Antibody Fv variants against a plant PDZ domain-containing protein

The starting design is an antibody Fv modelled against a PDZ domain-containing protein from flowering plants (Mesangiospermae), possibly a single domain of it. All structures and outcomes here are computed predictions, and none has been checked by experiment.

Target: MKVWAADGLSFAVPIDSIVKIVENFKKNGRVVRPWLGLKMLDLNPMIIAQLKERSSSFPDVKNGVLVPMVTPGSPAERAGFRPGDVVVEFDGKLVESIKEIIDIMGDKVGVPFKVLVKRSNNVTVSLTVIPEEADSSR

Starting design: VH: QVELVQSGAEVKKPGESLKISCKGSGYNFTDDLIGWVRQAPGKGLEWMGIIDPNERIIRYSPSFQGQVTISADKSISTAYLQWSSLKASDTAMYYCATMPALILVPSYWGQGTLVTVSS VL: DIALTQPASVSGSPGQSITISCTGTSSDVGLINGVSWYQQHPGKAPKLMIYDVSFRASGVSNRFSGSKSGNTASLTISGLQAEDEADYYCSSYIMTLTLTVFGGGTKLTVL

The two are predicted to dock like this:
């Protein structure tokens, strides 16, 4: 099984994603994997309730993608992402899952994406991130 | 059954290098983060840092930034802690622990690696 | 200055209940709200007992319970037994700092 690396989470790639990976390899001679330098976690109401209990400053969201960690020196850090941010919109589209972010980003490297995040104390921040090509993995 | 097996005890002299290991089994190594904890003889637990082996994201406690190197090789489900030049004050027990991504709490702990640094 | 403060020691007799406190130095980062508790017997690795203030880890006896009030978390051990003699640490993870903090530890003696 070929797995797209998502920020600290491993999951099975859907069959249509596998077909896309094979077609990319044939075209480019390798699979191109964009990299942001974010660890991401899908939110649900239970997780949101737990996070609000842990911190009164946690943003008031119903869903979204939490960013618990940002890699130093990464495209995400340069774009202004911070630990605790909640991605609610990616490239103009509302998102509720890591899969949606990955699907929108596709294999695009060097392409700016506008990202809307909710931050501590309900601050809304618009960030622009430019993915880089991921390093070879083992 | 989740298991973290650490490399064996080490006796070293000041100035020597050392790399100790923490091998995980019984869970998907890349689903969890690995944290490192120091415990000097007779002292409490000290947080050293965390690694996400899948994304290779590393964060150090301010007290250990620049003092040690944390790394991982996900192909063999192993995390590492490394010193380029040991000091006598590095004498301690070193633990690794899993940190499930959802709760980020050190959960399952290795048995520890005793590092003794003396002349 | 972010710290978790525990008493250095507590003691009790078999069958009694005891409580170990863990007080945060800063309430504005929610230090106490995600507290976990660890038991460490001499020469052994720490064992997770309680996470998120009050949830018992798998396989942990219901004699162990956690709570909080204000900026202080508490571990309560009821029906104290000789094997409960150990060091106990509170801990919390601060997401915005990507940092885990441990309390200084409490030595529990069973008389």
């Amino acid at each position: 099984m070929k797995v797209w690396a998502a920020d600290g989470l491993s999951f099975a790639v859907p069959i249509d994603s596998i077909v896309k990976i094979v077609e990319n390899f044939k075209k480019n001679g390798r699979v191109v994997r964009p990299w942001l330098g974010l660890k991401m976690l899908d939110l649900n109401p239970m997780i949101i309730a737990q996070l609000k209990e842990r911190s009164s400053s946690f943003p008031d969201v119903k869903n979204g993608v939490l960013v618990p960690m940002v890699t130093p020196g990464s495209p995400a850090e340069r774009a202004g992402f911070r630990p605790g941010d909640v991605v609610v919109e990616f490239d103009g589209k509302l998102v509720e899952s890591i899969k949606e972010i990955i699907d929108i980003m596709g294999d695009k490297v060097g392409v700016p994406f506008k990202v809307l995040v909710k931050r501590s104390n309900n601050v809304t921040v618009s960030l622009t991130v430019i993915p880089e090509e991921a390093d070879s993995s083992r | 059954q989740v298991e973290l097996v650490q490399s064996g005890a080490e006796v070293k002299k000041p100035g020597e290098s050392l790399k100790i290991s923490c091998k995980g089994s019984g869970y998907n190594f890349t689903d969890d983060l690995i944290g490192w904890v120091r415990q000097a003889p007779g002292k409490g637990l000290e947080w050293m840092g965390i690694i996400d082996p899948n994304e290779r994201i590393i964060r150090y406690s301010p007290s250990f930034q620049g003092q040690v190197t944390i790394s991982a090789d996900k192909s063999i489900s192993t995390a590492y802690l490394q010193w380029s030049s040991l000091k006598a004050s590095d004498t301690a027990m070193y633990y690794c622990a899993t940190m499930p991504a959802l709760i980020l709490v050190p959960s399952y702990w290795g048995q520890g690696t005793l590092v003794t640094v003396s002349s | 200055d972010i710290a978790l403060t525990q008493p250095a020691s507590v003691s009790g007799s078999p069958g009694q209940s005891i409580t170990i406190s863990c007080t945060g130095t800063s309430s504005d980062v929610g230090l106490i709200n995600g507290v976990s508790w660890y038991q460490q017997h001499p020469g052994k690795a720490p064992k997770l007992m309680i996470y998120d203030v009050s949830f018992r880890a798998s396989g942990v006896s219901n004699r162990f319970s956690g709570s909080k009030s204000g900026n202080t978390a508490s571990l309560t051990i009821s029906g104290l037994q000789a094997e409960d003699e150990a060091d106990y640490y509170c801990s919390s993870y601060i997401m915005t700092l990507t940092l885990t903090v441990f309390g200084g530890g409490t030595k529990l003696t069973v008389l």

Numbering is sequential along each chain, and binder residues are marked VH or VL. The heavy chain sits mainly on target loops. VH L33 and I57 rest against target K39 and M69, VH D52 forms a salt bridge with that lysine, and VH L102 reaches target I47 in a helix. On the light chain, VL D52 pairs with target R54, VL M95 lies against target L66 and P68, and VL T98 meets target M69. Each design is compared with the reference, the best design up to that point.

The variant with T to F at VL position 98 is predicted to bind the target worse. This CDR-L3 threonine lies against target M69, and the phenylalanine variant cannot be placed reliably. The ring may be too bulky, but there are no new contacts to judge by.

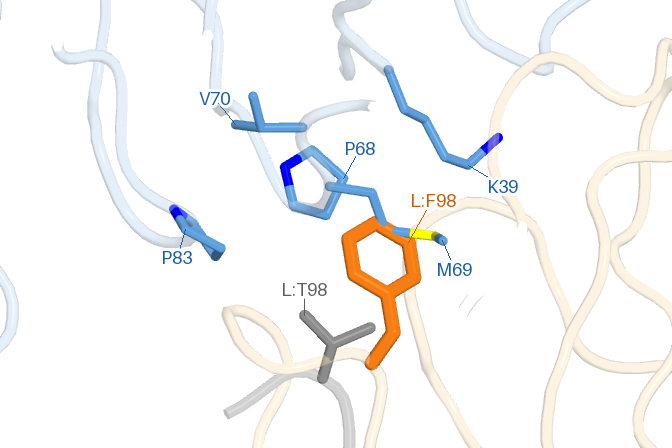
T to F at VL position 98, overlaid on the earlier pose near target P68 and M69, with the old side chain gray, the new one orange and target residues blue. These views use one predicted model apiece and draw its polar contacts as dashes; the text counts only contacts that most of the models share.

By the model's reckoning, the variant with N to V at VH position 54 is about as good a binder as the reference. Neither side chain keeps a contact from this CDR-H2 position. The pose shifts and brings VH S107 and VL Y51 against target W4, without evident benefit, so asparagine stays.

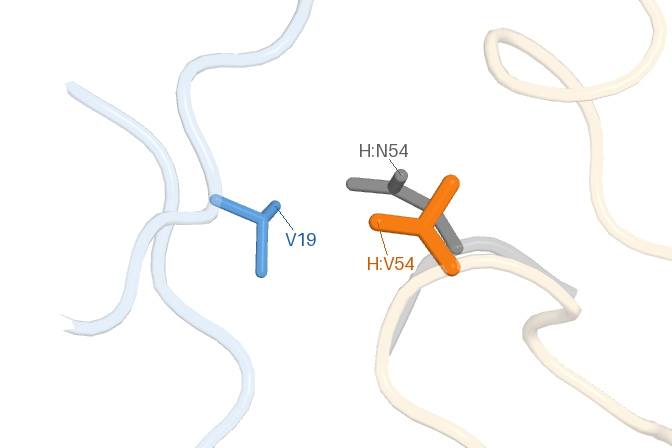
N to V at VH position 54, with the old binder overlaid on the new pose and target V19 shown.

G to D at VL position 30 is likely a large improvement. In CDR-L1, glycine only grazes target R54. In a shifted pose, aspartate rests against target S55 and hydrogen bonds to both the backbone and side chain of target S56. A carboxylate can accept bonds from backbone amides and serine hydroxyls, which probably explains its fit to this loop. This design becomes the reference.

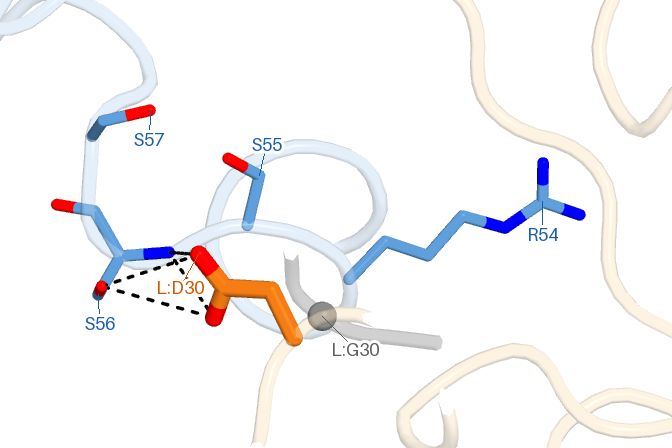
G to D at VL position 30, with target R54, S55, S56 and S57.

The variant with A to I at VH position 101 and I to R at VH position 103 is predicted to bind better. In CDR-H3, VH I101 reaches target K39 and P68, where alanine had no lasting contact. VH position 103 gives up its packing and backbone hydrogen bond with target R54 to lie against target W4, while VH L102 takes up a backbone bond to R54 as the pose shifts. Added nonpolar packing may help, though neither mutation can be credited alone. Both are carried forward.

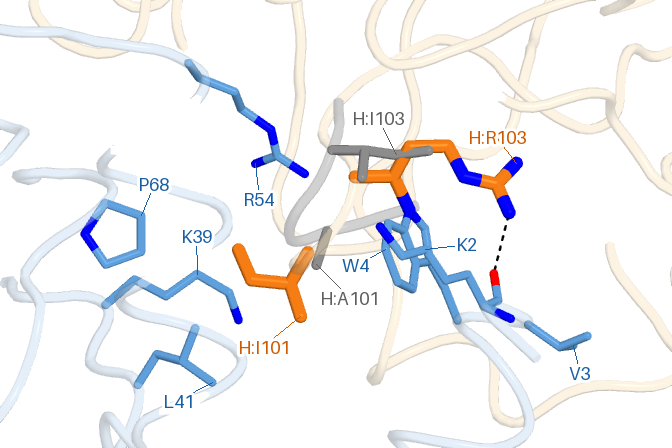
A to I at VH position 101 and I to R at VH position 103, with target W4, K39, R54 and P68.

By the model's reckoning, P to L at VH position 100 gives a weaker binder than the reference. Proline has no stable contact, and leucine only brushes target V3 through A6. The contacts do not explain the loss, although proline may help shape CDR-H3. It is retained.

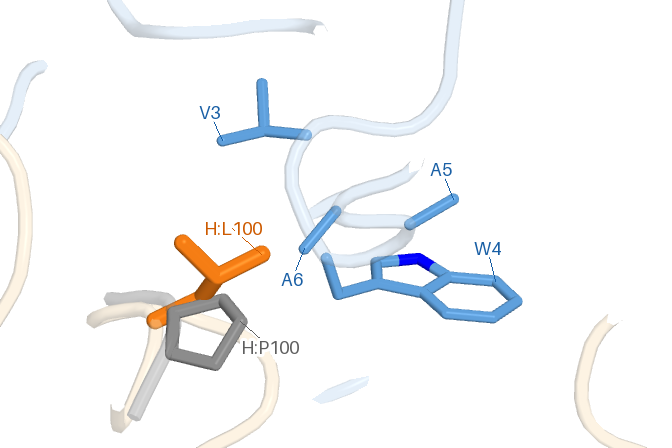
P to L at VH position 100, with target V3, W4, A5 and A6.

D to L at VL position 30, with D to E at VL position 52, is likely a large setback. The aspartates held target S55 and S56, and target R54, respectively, and the variant has no trustworthy pose. Leucine cannot make side-chain hydrogen bonds, and the longer glutamate might misplace its charge, but these effects cannot be separated. Both aspartates stay.

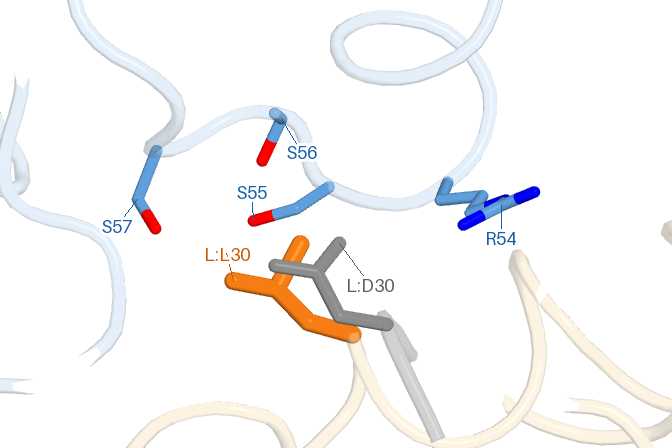
D to L at VL position 30, with target R54 through S57.

The variant with I to V at VH position 57 is expected to bind worse. The CDR-H2 isoleucine lies across target K39, M69 and T71. Valine keeps these neighbors and adds target L38 and V70 in a shifted pose. Touching more residues need not mean fitting better, and the shorter side chain may fill the site less well. The reference stands.

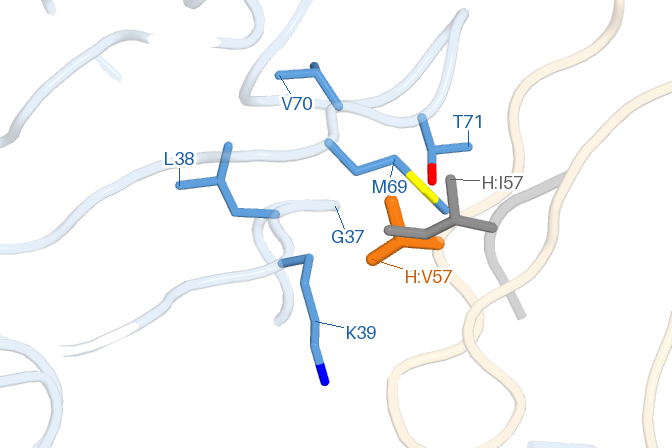
I to V at VH position 57, with target L38, K39, M69, V70 and T71.

The model rates the variant with I to Y at VH position 57 a far weaker binder than the reference. Tyrosine keeps target M69 and T71 but leaves K39 for V70 and P72. The pose moves, and VH R103 gains a backbone hydrogen bond to target R54. Since smaller and larger replacements both fare worse, the site seems to prefer the shape of isoleucine, which stays.

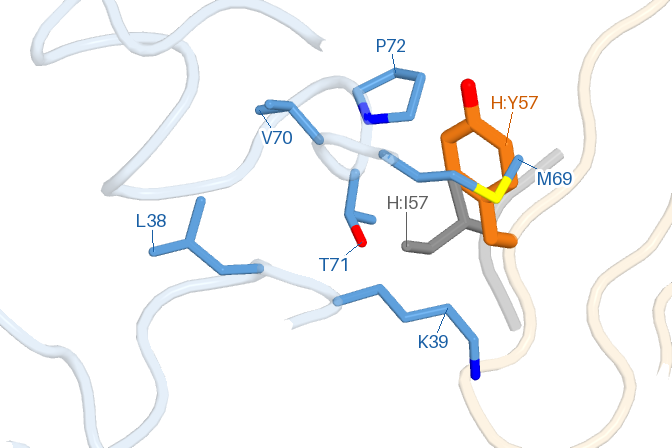
I to Y at VH position 57, with target K39 and M69 through P72.

Y to E at VH position 27, with T to N at VL position 96, is likely a setback. VH position 27, in CDR-H1, has no lasting contact either way. VL T96 skims target P83 and S120, whereas asparagine skims only P83, and neighboring VL M95 loses target P68. That lost packing may matter, but either mutation could be responsible. Neither is kept.

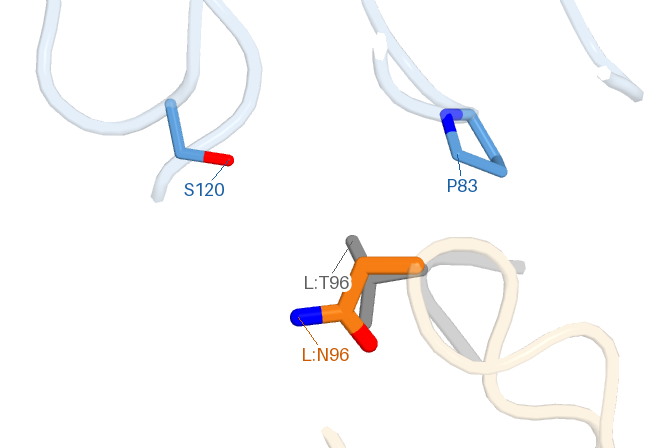
T to N at VL position 96, with target P83 and S120.

The variant with F to K at VL position 55 and T to E at VL position 96 is predicted to bind better. In CDR-L2, lysine forms a salt bridge with target E53, where phenylalanine had no stable partner. VL E96, like the threonine, only skims target P83 and S120. The new charge pair is a plausible explanation, though no design isolates it. Both mutations enter the reference.

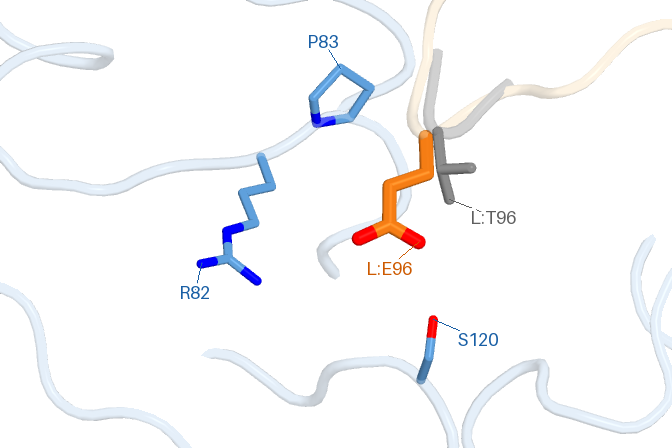
T to E at VL position 96, with target R82, P83 and S120.

By the model's reckoning, N to E at VH position 54 gives about as good a binder as the reference. Glutamate, like asparagine and valine, finds no lasting partner, which suggests that this position contributes little to the interface. The mutation is not adopted.

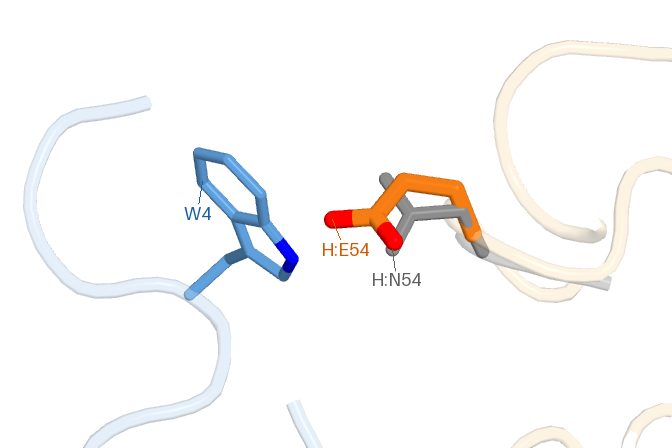
N to E at VH position 54, with target W4.

R to Q at VH position 56, with I to E at VH position 57, is likely a large setback. Glutamine loses the arginine's hydrogen bond to the target S137 backbone and its contact with target R138. Glutamate keeps target T71 but loses K39 and M69, perhaps because a charged group suits this packing site poorly. New hydrogen bonds from VH R59 to the target V70 backbone and from the VH R103 backbone to target R54 do not compensate. The mutations are judged together, and both are dropped.

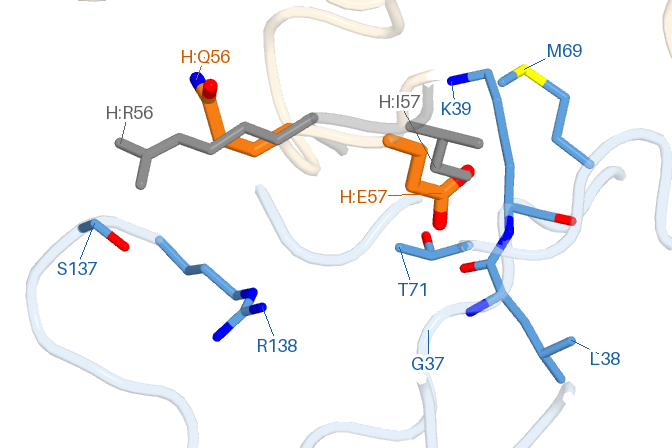
R to Q at VH position 56 and I to E at VH position 57, with target K39, M69, T71, S137 and R138.

The variant with E to G at VH position 55 is computed to bind worse. Glutamate lies against target K39, while glycine merely grazes target D7. Removing an acidic neighbor of the lysine, or loosening CDR-H2, could account for this. Glutamate stays.

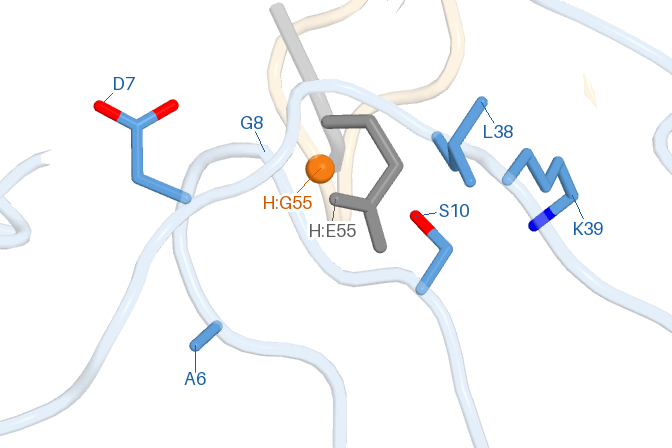
E to G at VH position 55, with target D7 and K39.

In the model, M to F at VL position 95 makes a far weaker binder than the reference. The CDR-L3 methionine contacts target L66, P68, P83 and G84, and phenylalanine loses L66. VL D30 also loses its hold on target S55 and S56, although VH L102 gains target L41. The rigid ring may fail to settle where flexible methionine fits, disturbing the light chain more widely. Methionine is retained.

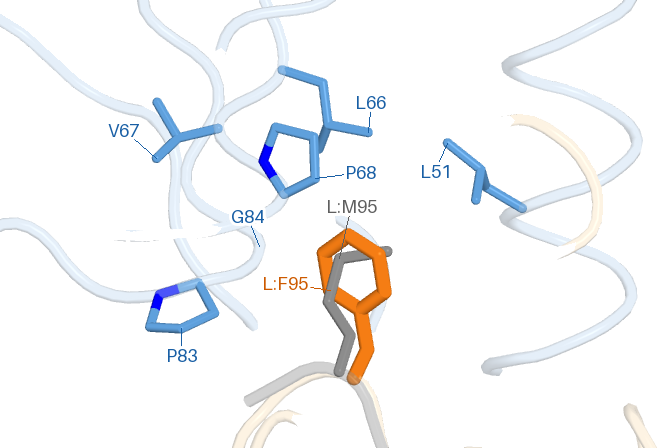
M to F at VL position 95, with target L66, P68, P83 and G84.

I to V at VH position 57, now on the reference carrying VL K55 and E96, is likely a large setback. Valine keeps target M69 and T71 but loses K39, while VH L102 gains target L41. This again suggests that the extra carbon of isoleucine matters, and the mutation is dropped.

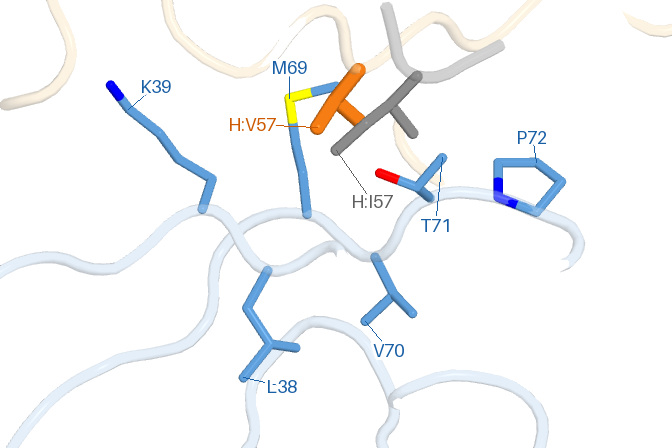
I to V at VH position 57, with target K39, M69 and T71.

The variant with L to I at VH position 33 and D to L at VL position 52 is predicted to bind worse. VH position 33 touches target K39 and M69 either way. VL L52 still meets target R54 but cannot form the salt bridge. VH I50 gains target M69, and the backbone bond to target R54 passes from VH L102 to R103. The lost charge pair is the likelier cause, though it is not isolated. Neither mutation is kept.

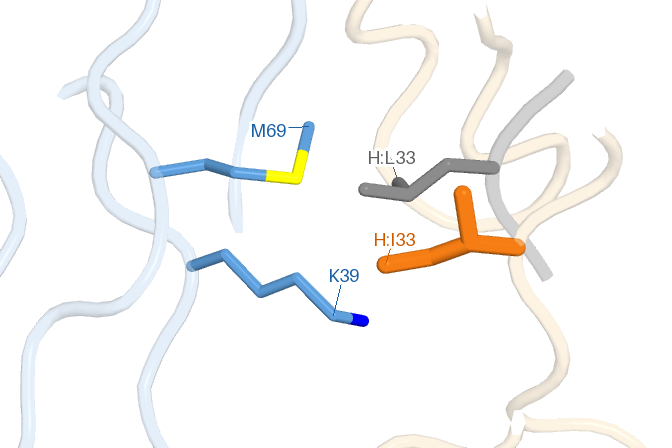
L to I at VH position 33, with target K39 and M69.

The best design overall carries VH I101 and R103 with VL D30, K55 and E96. It is predicted to bind far better than the start, and its interface is modelled with confidence.

Final design: VH: QVELVQSGAEVKKPGESLKISCKGSGYNFTDDLIGWVRQAPGKGLEWMGIIDPNERIIRYSPSFQGQVTISADKSISTAYLQWSSLKASDTAMYYCATMPILRLVPSYWGQGTLVTVSS VL: DIALTQPASVSGSPGQSITISCTGTSSDVDLINGVSWYQQHPGKAPKLMIYDVSKRASGVSNRFSGSKSGNTASLTISGLQAEDEADYYCSSYIMELTLTVFGGGTKLTVL

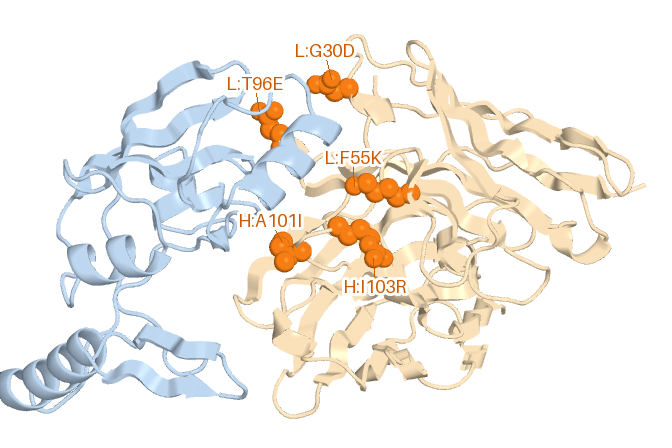
The whole final complex, with the target pale blue, the binder pale orange and side chains that differ from the start as orange spheres.

The predictions favor closely fitted, nonaromatic packing around target K39, P68 and M69, supplied by VH L33, I57 and I101 and by VL M95 and T98, with acidic VH D52 and E55 beside the lysine. Along target E53 through S56 they favor matched polar partners: a hydrogen bond acceptor at VL position 30, where aspartate gives the clearest single gain, and, on evidence from paired mutations, aspartate at VL position 52 for target R54 and lysine at VL position 55 for target E53.

They disfavor the aromatic replacements tried at VH position 57 and VL positions 95 and 98, shortening VH I57, and replacing VH P100 with leucine or VH E55 with glycine. Designs that remove either of those light-chain aspartates, or VH R56, also fare worse, though always alongside another mutation. VH position 54 tolerates both valine and glutamate, with no predicted gain from either.